Researcher: The surface this nanobody covers is a mostly greasy stretch of helix lying beside a strand, with a few charged side chains around it. It belongs to a RelE-family toxin from a Burkholderiales type II toxin-antitoxin system, and the sequence may be only one domain of it.
Target: MTNQALKACKTLDAKQYRQVVSAILGLLTNPEPHDSQLMRGASRGERRLDVGEYRVIYAIAGETVEILVVGKRNGDEVYKIWERMS
Starting nanobody: EVQLVESGGGLVQPGGSLRLSCAASGRTSNILVMGWFRQAPGQEREFVALIILYRGETDYSDSAKGRFTISRDNAKNTVYLQMNSLKPEDTGVYFCAAIAGGDILSLYWGQGTQVTVSS

Co-folded model of the target and the binder:
């Protein structure tokens, strides 16, 4: 199975990539930052976090975090990708 | 499916240096990012440094800038944290972290290595 989040991260330019990666790593120390939100309809408590023009959908799994979707914030693209995964 | 093992911690005097190592094993071909966090007694873990493996780009916390350097070996399975000009405030357990792909993008921790800076 192809990892959508990994592929999306590799297509970012250097500045966007550092911002997204830094935010993702920050979730290890604070998995519920102030600007993250619970996804509507989440069965596993999935949350979203906006980083610049990108949105990250993730789930808290015990003491770790699973990054499910990374994509641009425009439209409902990230939401649709997440729905197909659930 | 990635295991991280830290080493190189120990006791050092203020102003001294240490080099930490983090060896990755398991499904290491999908590791995207490796980095270091630390935890002082009674504190939460805090970010220290990261390296983006396929790009070679690095980032540091404000407390690490100018004193610590993260690097990797040519095999891309081990990263190092060179710590110079150590201060008592640097005391803590240092954890290696990784972001790795697979079916999903997952975050991993090592077990930690103790660093103590004391006169």
């Amino acid at each position: 199975m192809t990892n959508q989040a990994l592929k999306a991260c590799k297509t970012l330019d250097a500045k966007q990539y550092r911002q997204v990666v830094s935010a993702i790593l920050g979730l290890l120390t604070n998995p519920e930052p102030h600007d993250s939100q619970l996804m509507r309809g989440a069965s596993r408590g999935e949350r979203r976090l906006d980083v610049g023009e990108y949105r990250v959908i993730y789930a808290i799994a015990g003491e770790t975090v699973e990054i499910l979707v990374v994509g641009k914030r425009n439209g409902d693209e990230v939401y649709k990708i997440w729905e197909r995964m659930s | 499916e990635v295991q991280l093992v830290e080493s190189g911690g120990g006791l050092v005097q203020p102003g001294g240096s240490l080099r930490l190592s983090c060896a990755a094993s398991g499904r290491t071909s999908n590791i995207l990012v490796m980095g270091w966090f630390r935890q002082a007694p009674g504190q939460e873990r805090e970010f220290v440094a990261l390296i983006i493996l396929y790009r070679g780009e690095t980032d540091y916390s404000d407390s690490a800038k100018g004193r610590f350097t993260i690097s990797r070996d040519n095999a891309k399975n081990t990263v190092y944290l060179q710590m110079n000009s150590l201060k008592p405030e640097d005391t803590g357990v240092y954890f290696c972290a990784a972001i790795a792909g697979g079916d999903i993008l997952s975050l991993y921790w090592g077990q930690g290595t103790q660093v103590t800076v004391s006169s």
Numbering runs straight along each chain, not by an antibody scheme. How does the starting design sit there?

Modeller: Everything here, structures and binding effects alike, is computed; nothing was measured. In the model, CDR3 does much of the work. Binder L105 and L107 pair backbone to backbone with target I67 and V65, while their side chains, with I99, cover greasy target residues including I24, L25 and L28. CDR1 adds L32 against L6 and V33 against V21. CDR2 reaches the more polar side: Y54 lies on K10 and Y17, and D59 forms a salt bridge with R18.

Researcher: Start with A97K, near the base of CDR3. Is that mutation a gain or a loss for binding to the target?

Modeller: A loss, by prediction, so the starting design remains the running best. A97 only grazes target L28. The lysine has no reliable modelled position, so its new contacts can't be read. A plausible reason is that a long, charged chain suits this greasy neighbourhood poorly.

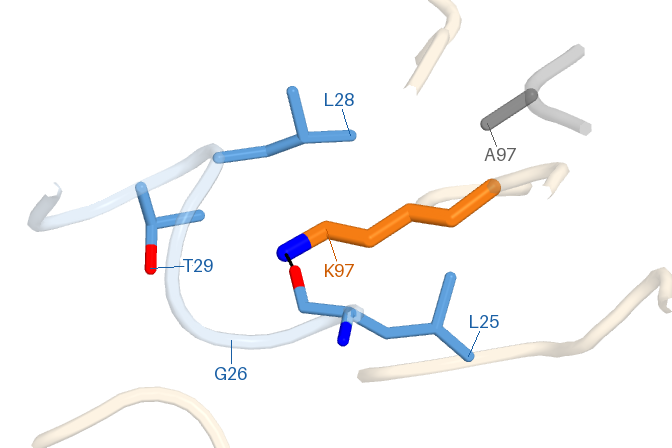
A97K in close-up, with the old side chain gray, the new one orange and target residues L25, G26, L28 and T29 blue. These views use one predicted model apiece and draw its polar contacts as dashes; the text goes by what most predictions agree on, which may be fewer bonds.

Researcher: Next, D103G in CDR3. What is the expected outcome relative to the running best?

Modeller: Likely comparable, so the running best stays as it is. D103 makes only slight contact with target M1 and N3. In the model, G103 pairs backbone to backbone with T2, and neighbouring I104 also reaches L68. Those additions don't translate into a predicted gain, and the contacts don't say why.

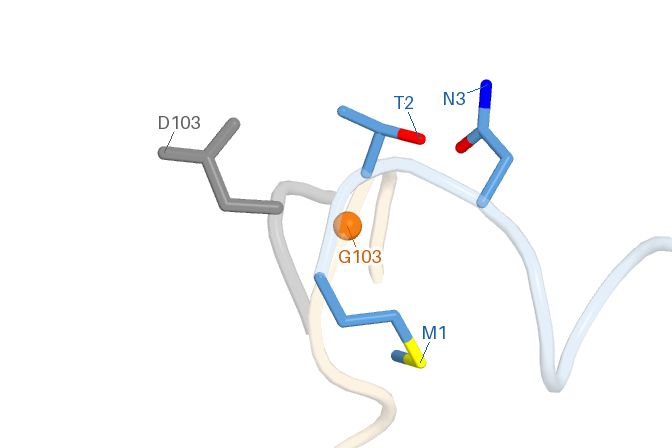
D103G beside target residues M1, T2 and N3.

Researcher: Now a pair: Y54K in CDR2 and S106T in CDR3. Does this design bind less well than the running best?

Modeller: Yes, less well, according to the prediction, and the running best is unchanged. Y54 lies against target K10 and Y17, whereas S106 lightly touches V65 and E66. Neither replacement is placed reliably. Lysine gives up an aromatic ring and brings a positive charge near K10, which may hurt, but the pair can't be separated.

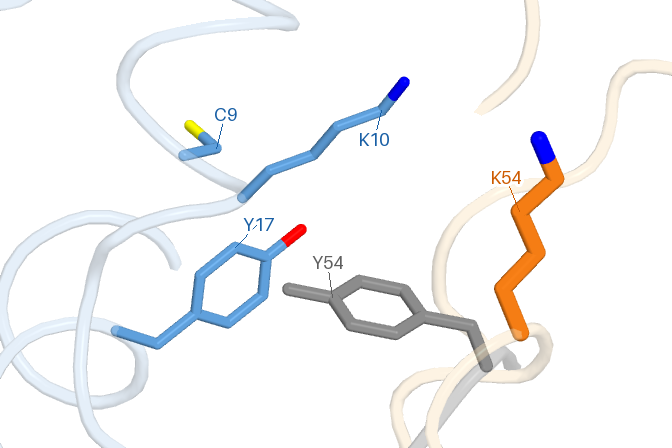
Y54K, with target residues C9, K10 and Y17.

Researcher: Two more in CDR3: I104M and L107K. Should they go into the affinity-maturation round?

Modeller: No; together they are predicted to weaken binding, and the starting design is still the running best. I104 rests against target E66. L107 sits among I24, L28, V65 and I67, and its backbone also bonds to T64 and V65. The variant's own contacts are unresolved. Putting lysine's charge into that greasy pocket is a likely problem, though I104M may contribute.

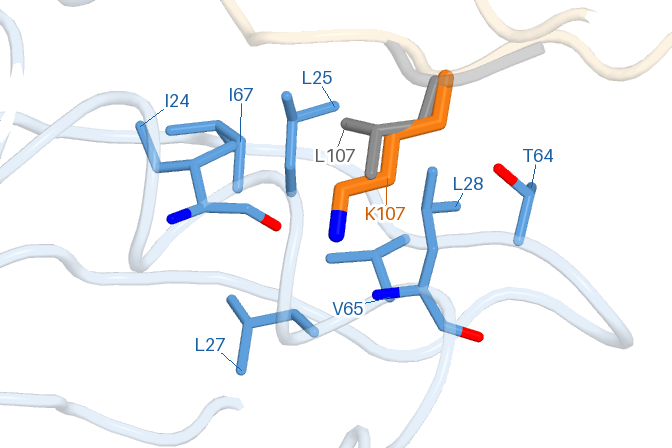
L107K laid onto the earlier design's pose, with target residues I24, L25, L27, L28, T64, V65 and I67.

Researcher: Take L53I in CDR2 with L107A in CDR3. A gain or a loss?

Modeller: A gain, and a large one in the predictions; this design becomes the running best. Position 53 has no steady target contact before or after. A107 keeps the backbone bonds to target T64 and V65, but its side chain now meets only L28. I99 picks up V21, while Y54 lets go of Y17. Perhaps the smaller side chain relieves crowding, but the two mutations weren't tested apart.

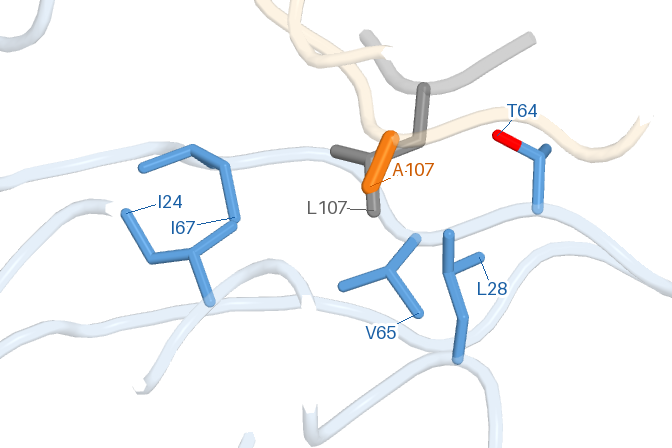
L107A, with target residues I24, L28, T64, V65 and I67.

Researcher: From that design, I99Y in CDR3. What do you expect relative to the running best?

Modeller: Likely impaired, by a wide margin, so I99 stays. It nestles against target V21, I24 and L25, all greasy. The model gives no dependable placement for the tyrosine. Its larger size and polar hydroxyl may suit that patch less well than isoleucine does.

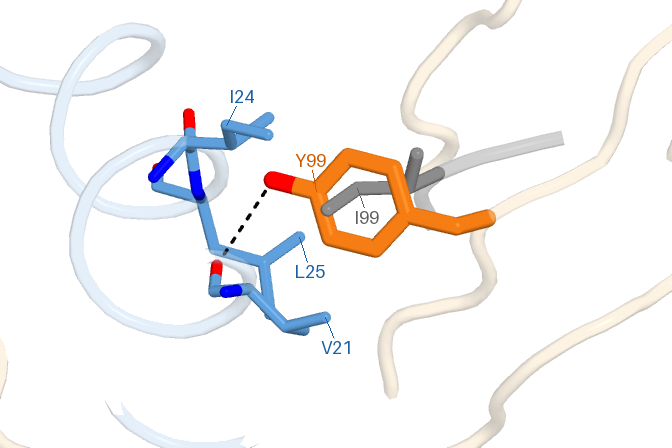
I99Y at target residues V21, I24 and L25.

Researcher: Y108S, at the end of CDR3. Does it bind the target less well than the running best?

Modeller: No, it is predicted to bind far better, and it becomes the running best. The contacts don't explain the size of that effect. Tyrosine and serine alike make only light contact with target L28 and T64. Elsewhere, Y54 regains Y17, but D103 loses a backbone bond to T2 and I104 loses its contact with T2.

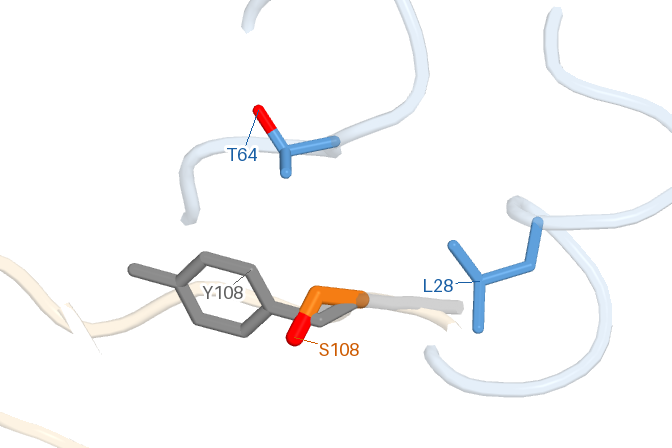
Y108S beside target residues L28 and T64.

Researcher: Three CDR3 mutations on that design: G101S, I104S and A107V. Do they belong in the affinity-maturation round?

Modeller: No; the set is expected to undermine binding badly, and the running best holds. G101 has no steady contact. I104 covers target E66 and L68, and A107 touches L28 while pairing with the V65 backbone. None of the new side chains is placed with confidence. Small, polar serine would offer less greasy surface at 104, but the set doesn't show which mutation does the damage.

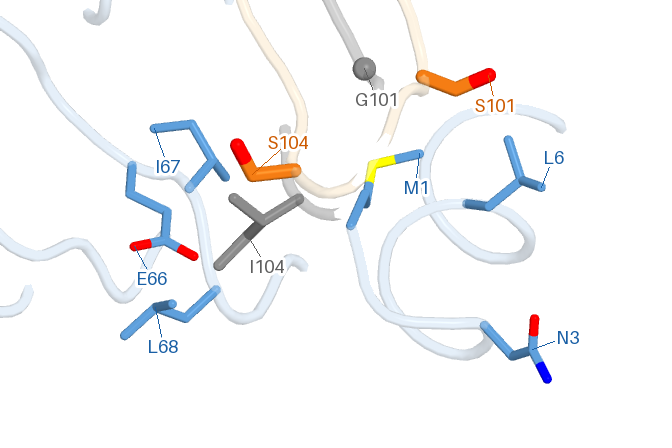
I104S and G101S, with target residues M1, N3, L6, E66, I67 and L68.

Researcher: Another three: V33F in CDR1, Y54R in CDR2 and A107W in CDR3. A gain or a loss?

Modeller: A loss, and a severe one in the predictions; the running best doesn't change. V33 rests on target L25, Y54 on Y17 and A107 on L28. The model can't settle the replacements. Tryptophan is far bulkier than alanine, so crowding at 107 is a reasonable suspicion, but the other two mutations may share the blame.

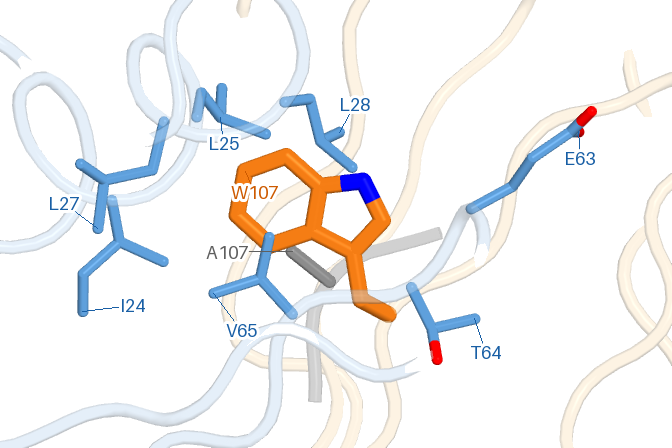
A107W laid onto the earlier design's pose, with target residues I24, L25, L27, L28, E63, T64 and V65.

Researcher: L32W in CDR1 together with S106I in CDR3: what outcome do you expect relative to the running best?

Modeller: Likely impaired, and heavily, so neither is carried forward. Yet W32 touches more of the target than L32 did: V21 and I24 as well as L6 and C9. I106 gains T64. The cost appears elsewhere, as V33 loses L25, I52 loses R18 and I99 loses V21. The bulky tryptophan may be displacing its neighbours, though S106I can't be cleared.

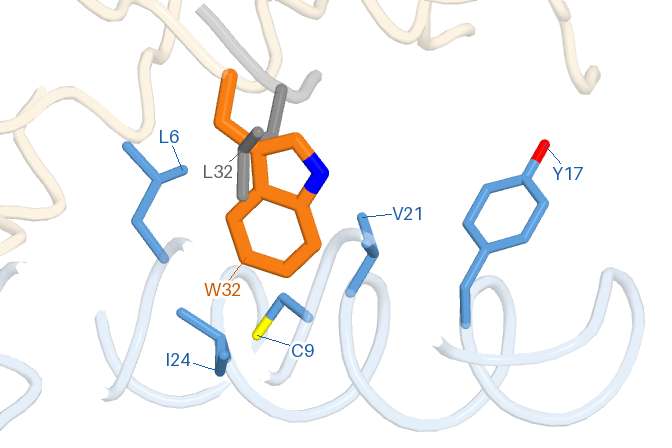
L32W, with target residues L6, C9, Y17, V21 and I24.

Researcher: I99Y again, now on the design carrying A107 and S108. Does it bind less well than the running best?

Modeller: Yes, far less well, by prediction, and I99 stays again. This time the tyrosine has a modelled position. Its side chain hydrogen-bonds to the backbone of target I24 and touches I24, L25, L28, V65 and I67, but V21 is lost. So a longer contact list doesn't bring better predicted binding. The cause may again be a large, partly polar side chain in a greasy site.

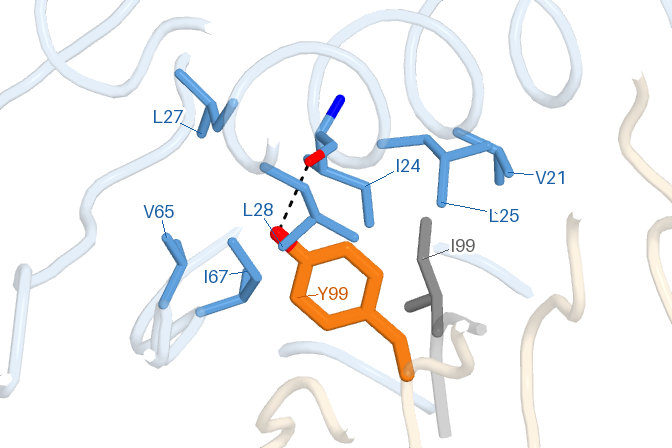
I99Y, with target residues V21, I24, L25, L27, L28, V65 and I67.

Researcher: L32R and V33L in CDR1, plus L105V in CDR3. Should these go into the affinity-maturation round?

Modeller: No; binding is predicted to suffer greatly, and the running best stands. L32 covers target L6 and C9, V33 covers L25, and L105 covers A5, L6 and I67 while pairing with the I67 backbone. The new contacts can't be read. Arginine's charge is a poor match for the greasy surface under position 32, but three mutations at once leave the blame shared.

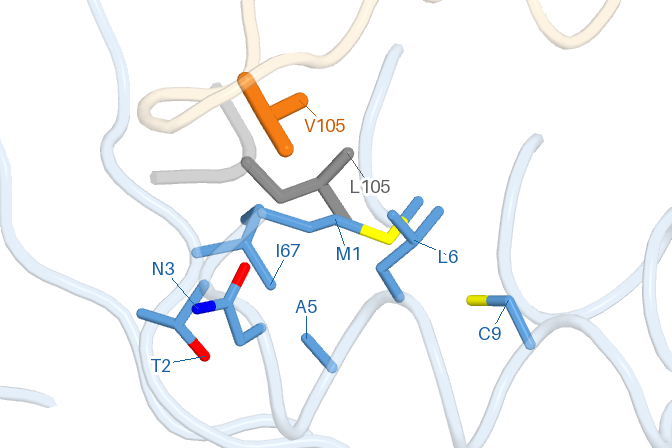
L105V, with target residues M1, T2, N3, A5, L6, C9 and I67.

Researcher: S106K alone, in CDR3. A gain or a loss?

Modeller: Neither one, in the predictions, so the running best keeps S106. Serine only brushes target V65, E66 and I67, while K106 lies against E66. Their opposite charges should be compatible, but that contact alone brings no clear predicted benefit.

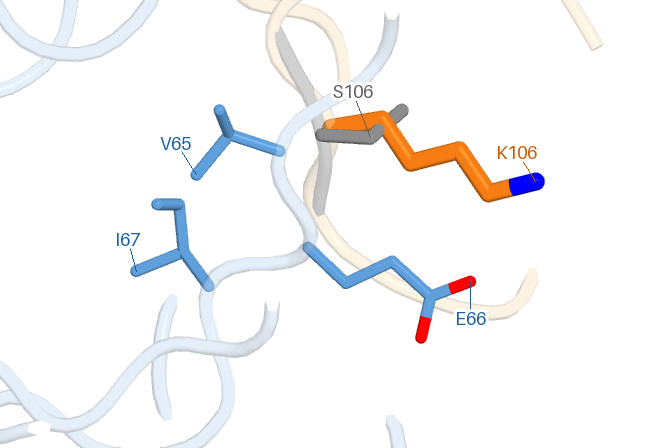
S106K, with target residues V65, E66 and I67.

Researcher: Now S106K with two CDR2 mutations, Y54K and R55N. What is the expected outcome relative to the running best?

Modeller: Likely improved, and this design becomes the running best. K54 still lies on target Y17, N55 touches A14 more lightly than R55 did, and K106 again meets E66. L32 also gains V21, and W109 gains E63. Since S106K alone was predicted neutral, the benefit seems to need the CDR2 changes, alone or in combination. Which one matters is unresolved.

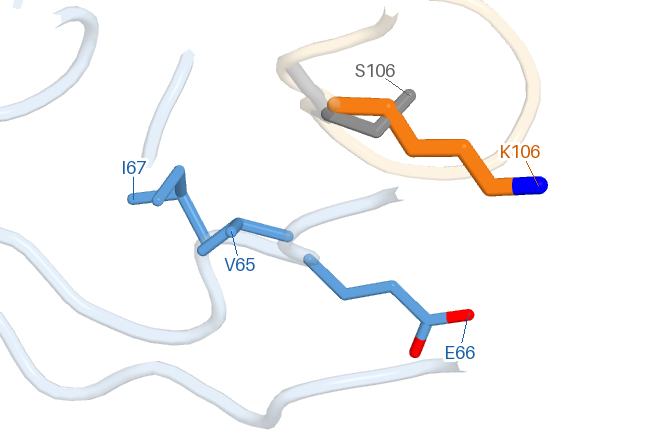
S106K in the design that also carries Y54K and R55N, with target residues V65, E66 and I67.

Researcher: A107Y on that design. Does it bind the target less well than the running best?

Modeller: Yes, much less well, the predictions say, so A107 remains. Alanine touches target L28 and pairs with the V65 backbone; the tyrosine can't be placed reliably. With no other mutation involved, this is a cleaner sign that a large side chain is poorly tolerated here.

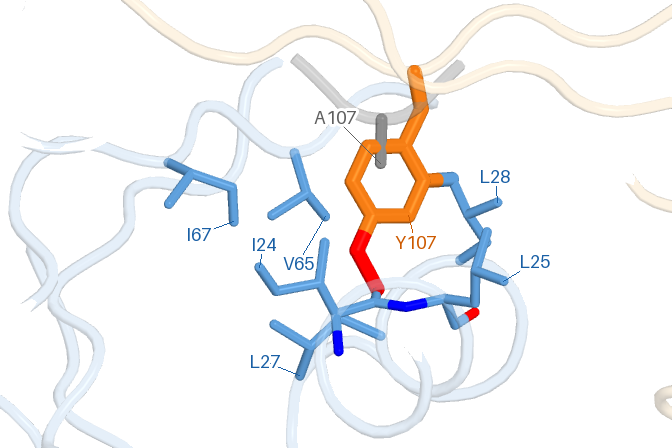
A107Y, with target residues I24, L25, L27, L28, V65 and I67.

Researcher: L32Y in CDR1 with D103W and L105I in CDR3. Do they merit a place in the affinity-maturation round?

Modeller: No; the trio is predicted to weaken binding greatly, and the running best is kept. Y32 swaps target C9, Y17 and V21 for L6 alone. W103 gains a backbone bond to N3, and I105 keeps its pairing with I67 and adds N3. But N30 loses both L6 and its hydrogen bond to K10, and V33 loses L25. The CDR1 losses may outweigh the CDR3 gains, without showing which mutation is responsible.

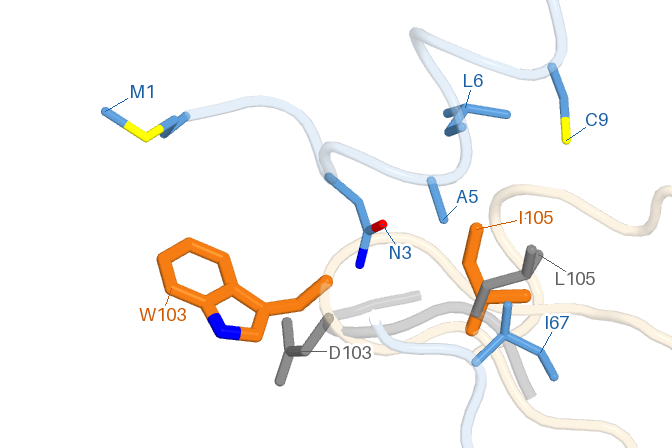
L105I and D103W, with target residues M1, N3, A5, L6, C9 and I67.

Researcher: And D103T with L105K, both in CDR3: a gain or a loss?

Modeller: A loss, again a large one by prediction, so neither is adopted. K105 keeps the backbone pairing with target I67, but its side chain leaves A5, L6 and I67 for M1. T103 only skims M1 and T2. N30 loses L6 and K10, and L32 loses C9. Replacing a greasy side chain with a charged one probably hurts, though D103T came along with it.

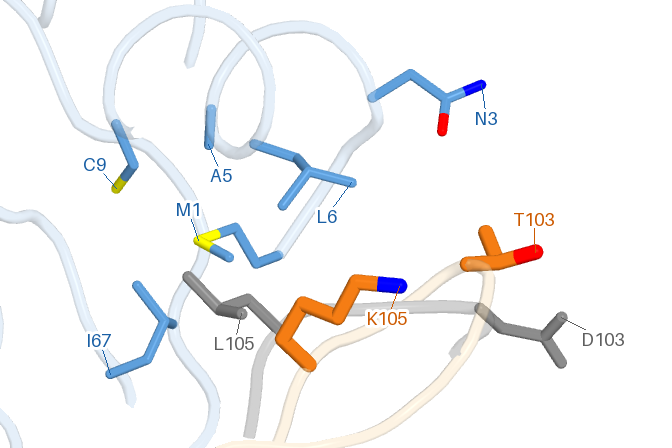
L105K and D103T, with target residues M1, N3, A5, L6, C9 and I67.

Researcher: Which design finishes as the best?

Modeller: The one with L53I, Y54K, R55N, S106K, L107A and Y108S, predicted to bind far better than the starting design.
Final nanobody: EVQLVESGGGLVQPGGSLRLSCAASGRTSNILVMGWFRQAPGQEREFVALIIIKNGETDYSDSAKGRFTISRDNAKNTVYLQMNSLKPEDTGVYFCAAIAGGDILKASWGQGTQVTVSS

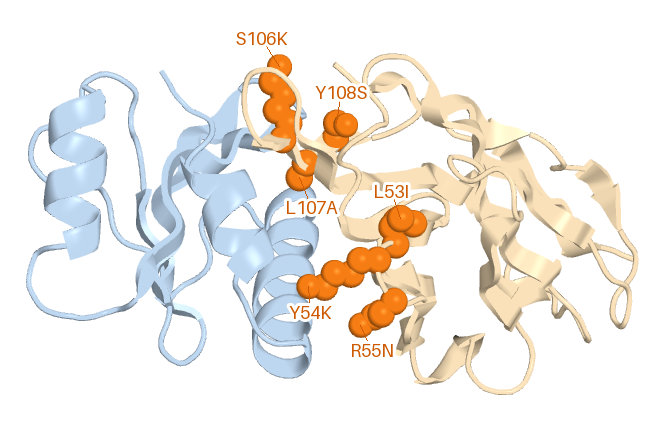
The whole final complex, with the target pale blue, the binder pale orange and the side chains that differ from the start shown as orange spheres.

Researcher: So what does this target want from a binder?

Modeller: The predictions favor greasy side chains over the helix. Keep I99 against V21, I24 and L25: tyrosine there was predicted far worse both times, alone. L32, V33 and L105 also look worth keeping. Every replacement tried at those three sat in a heavily losing combination, so the support is real but shared.

At 107, favor something small. Tyrosine alone was predicted to do great harm, and designs with lysine, valine or tryptophan there also lost. Alanine arrived with L53I, so its own share of that gain is uncertain. CDR3 should keep its backbone pairing with V65 and I67, though L105K shows that pairing alone isn't enough.

Serine at 108 is favored for reasons the contacts don't reveal. At the edges there is more freedom. Lysine at 106 can face E66, but was neutral by itself; lysine at 54 appears in both a losing and a winning combination, so its value depends on context or partners. E57 can form a salt bridge with R18. D103 tolerates glycine.

Avoid charge over the greasy centre and bulk at 107, and don't judge a mutation by how many contacts it adds: L32W with S106I, and I99Y, both gained some and were still predicted far worse.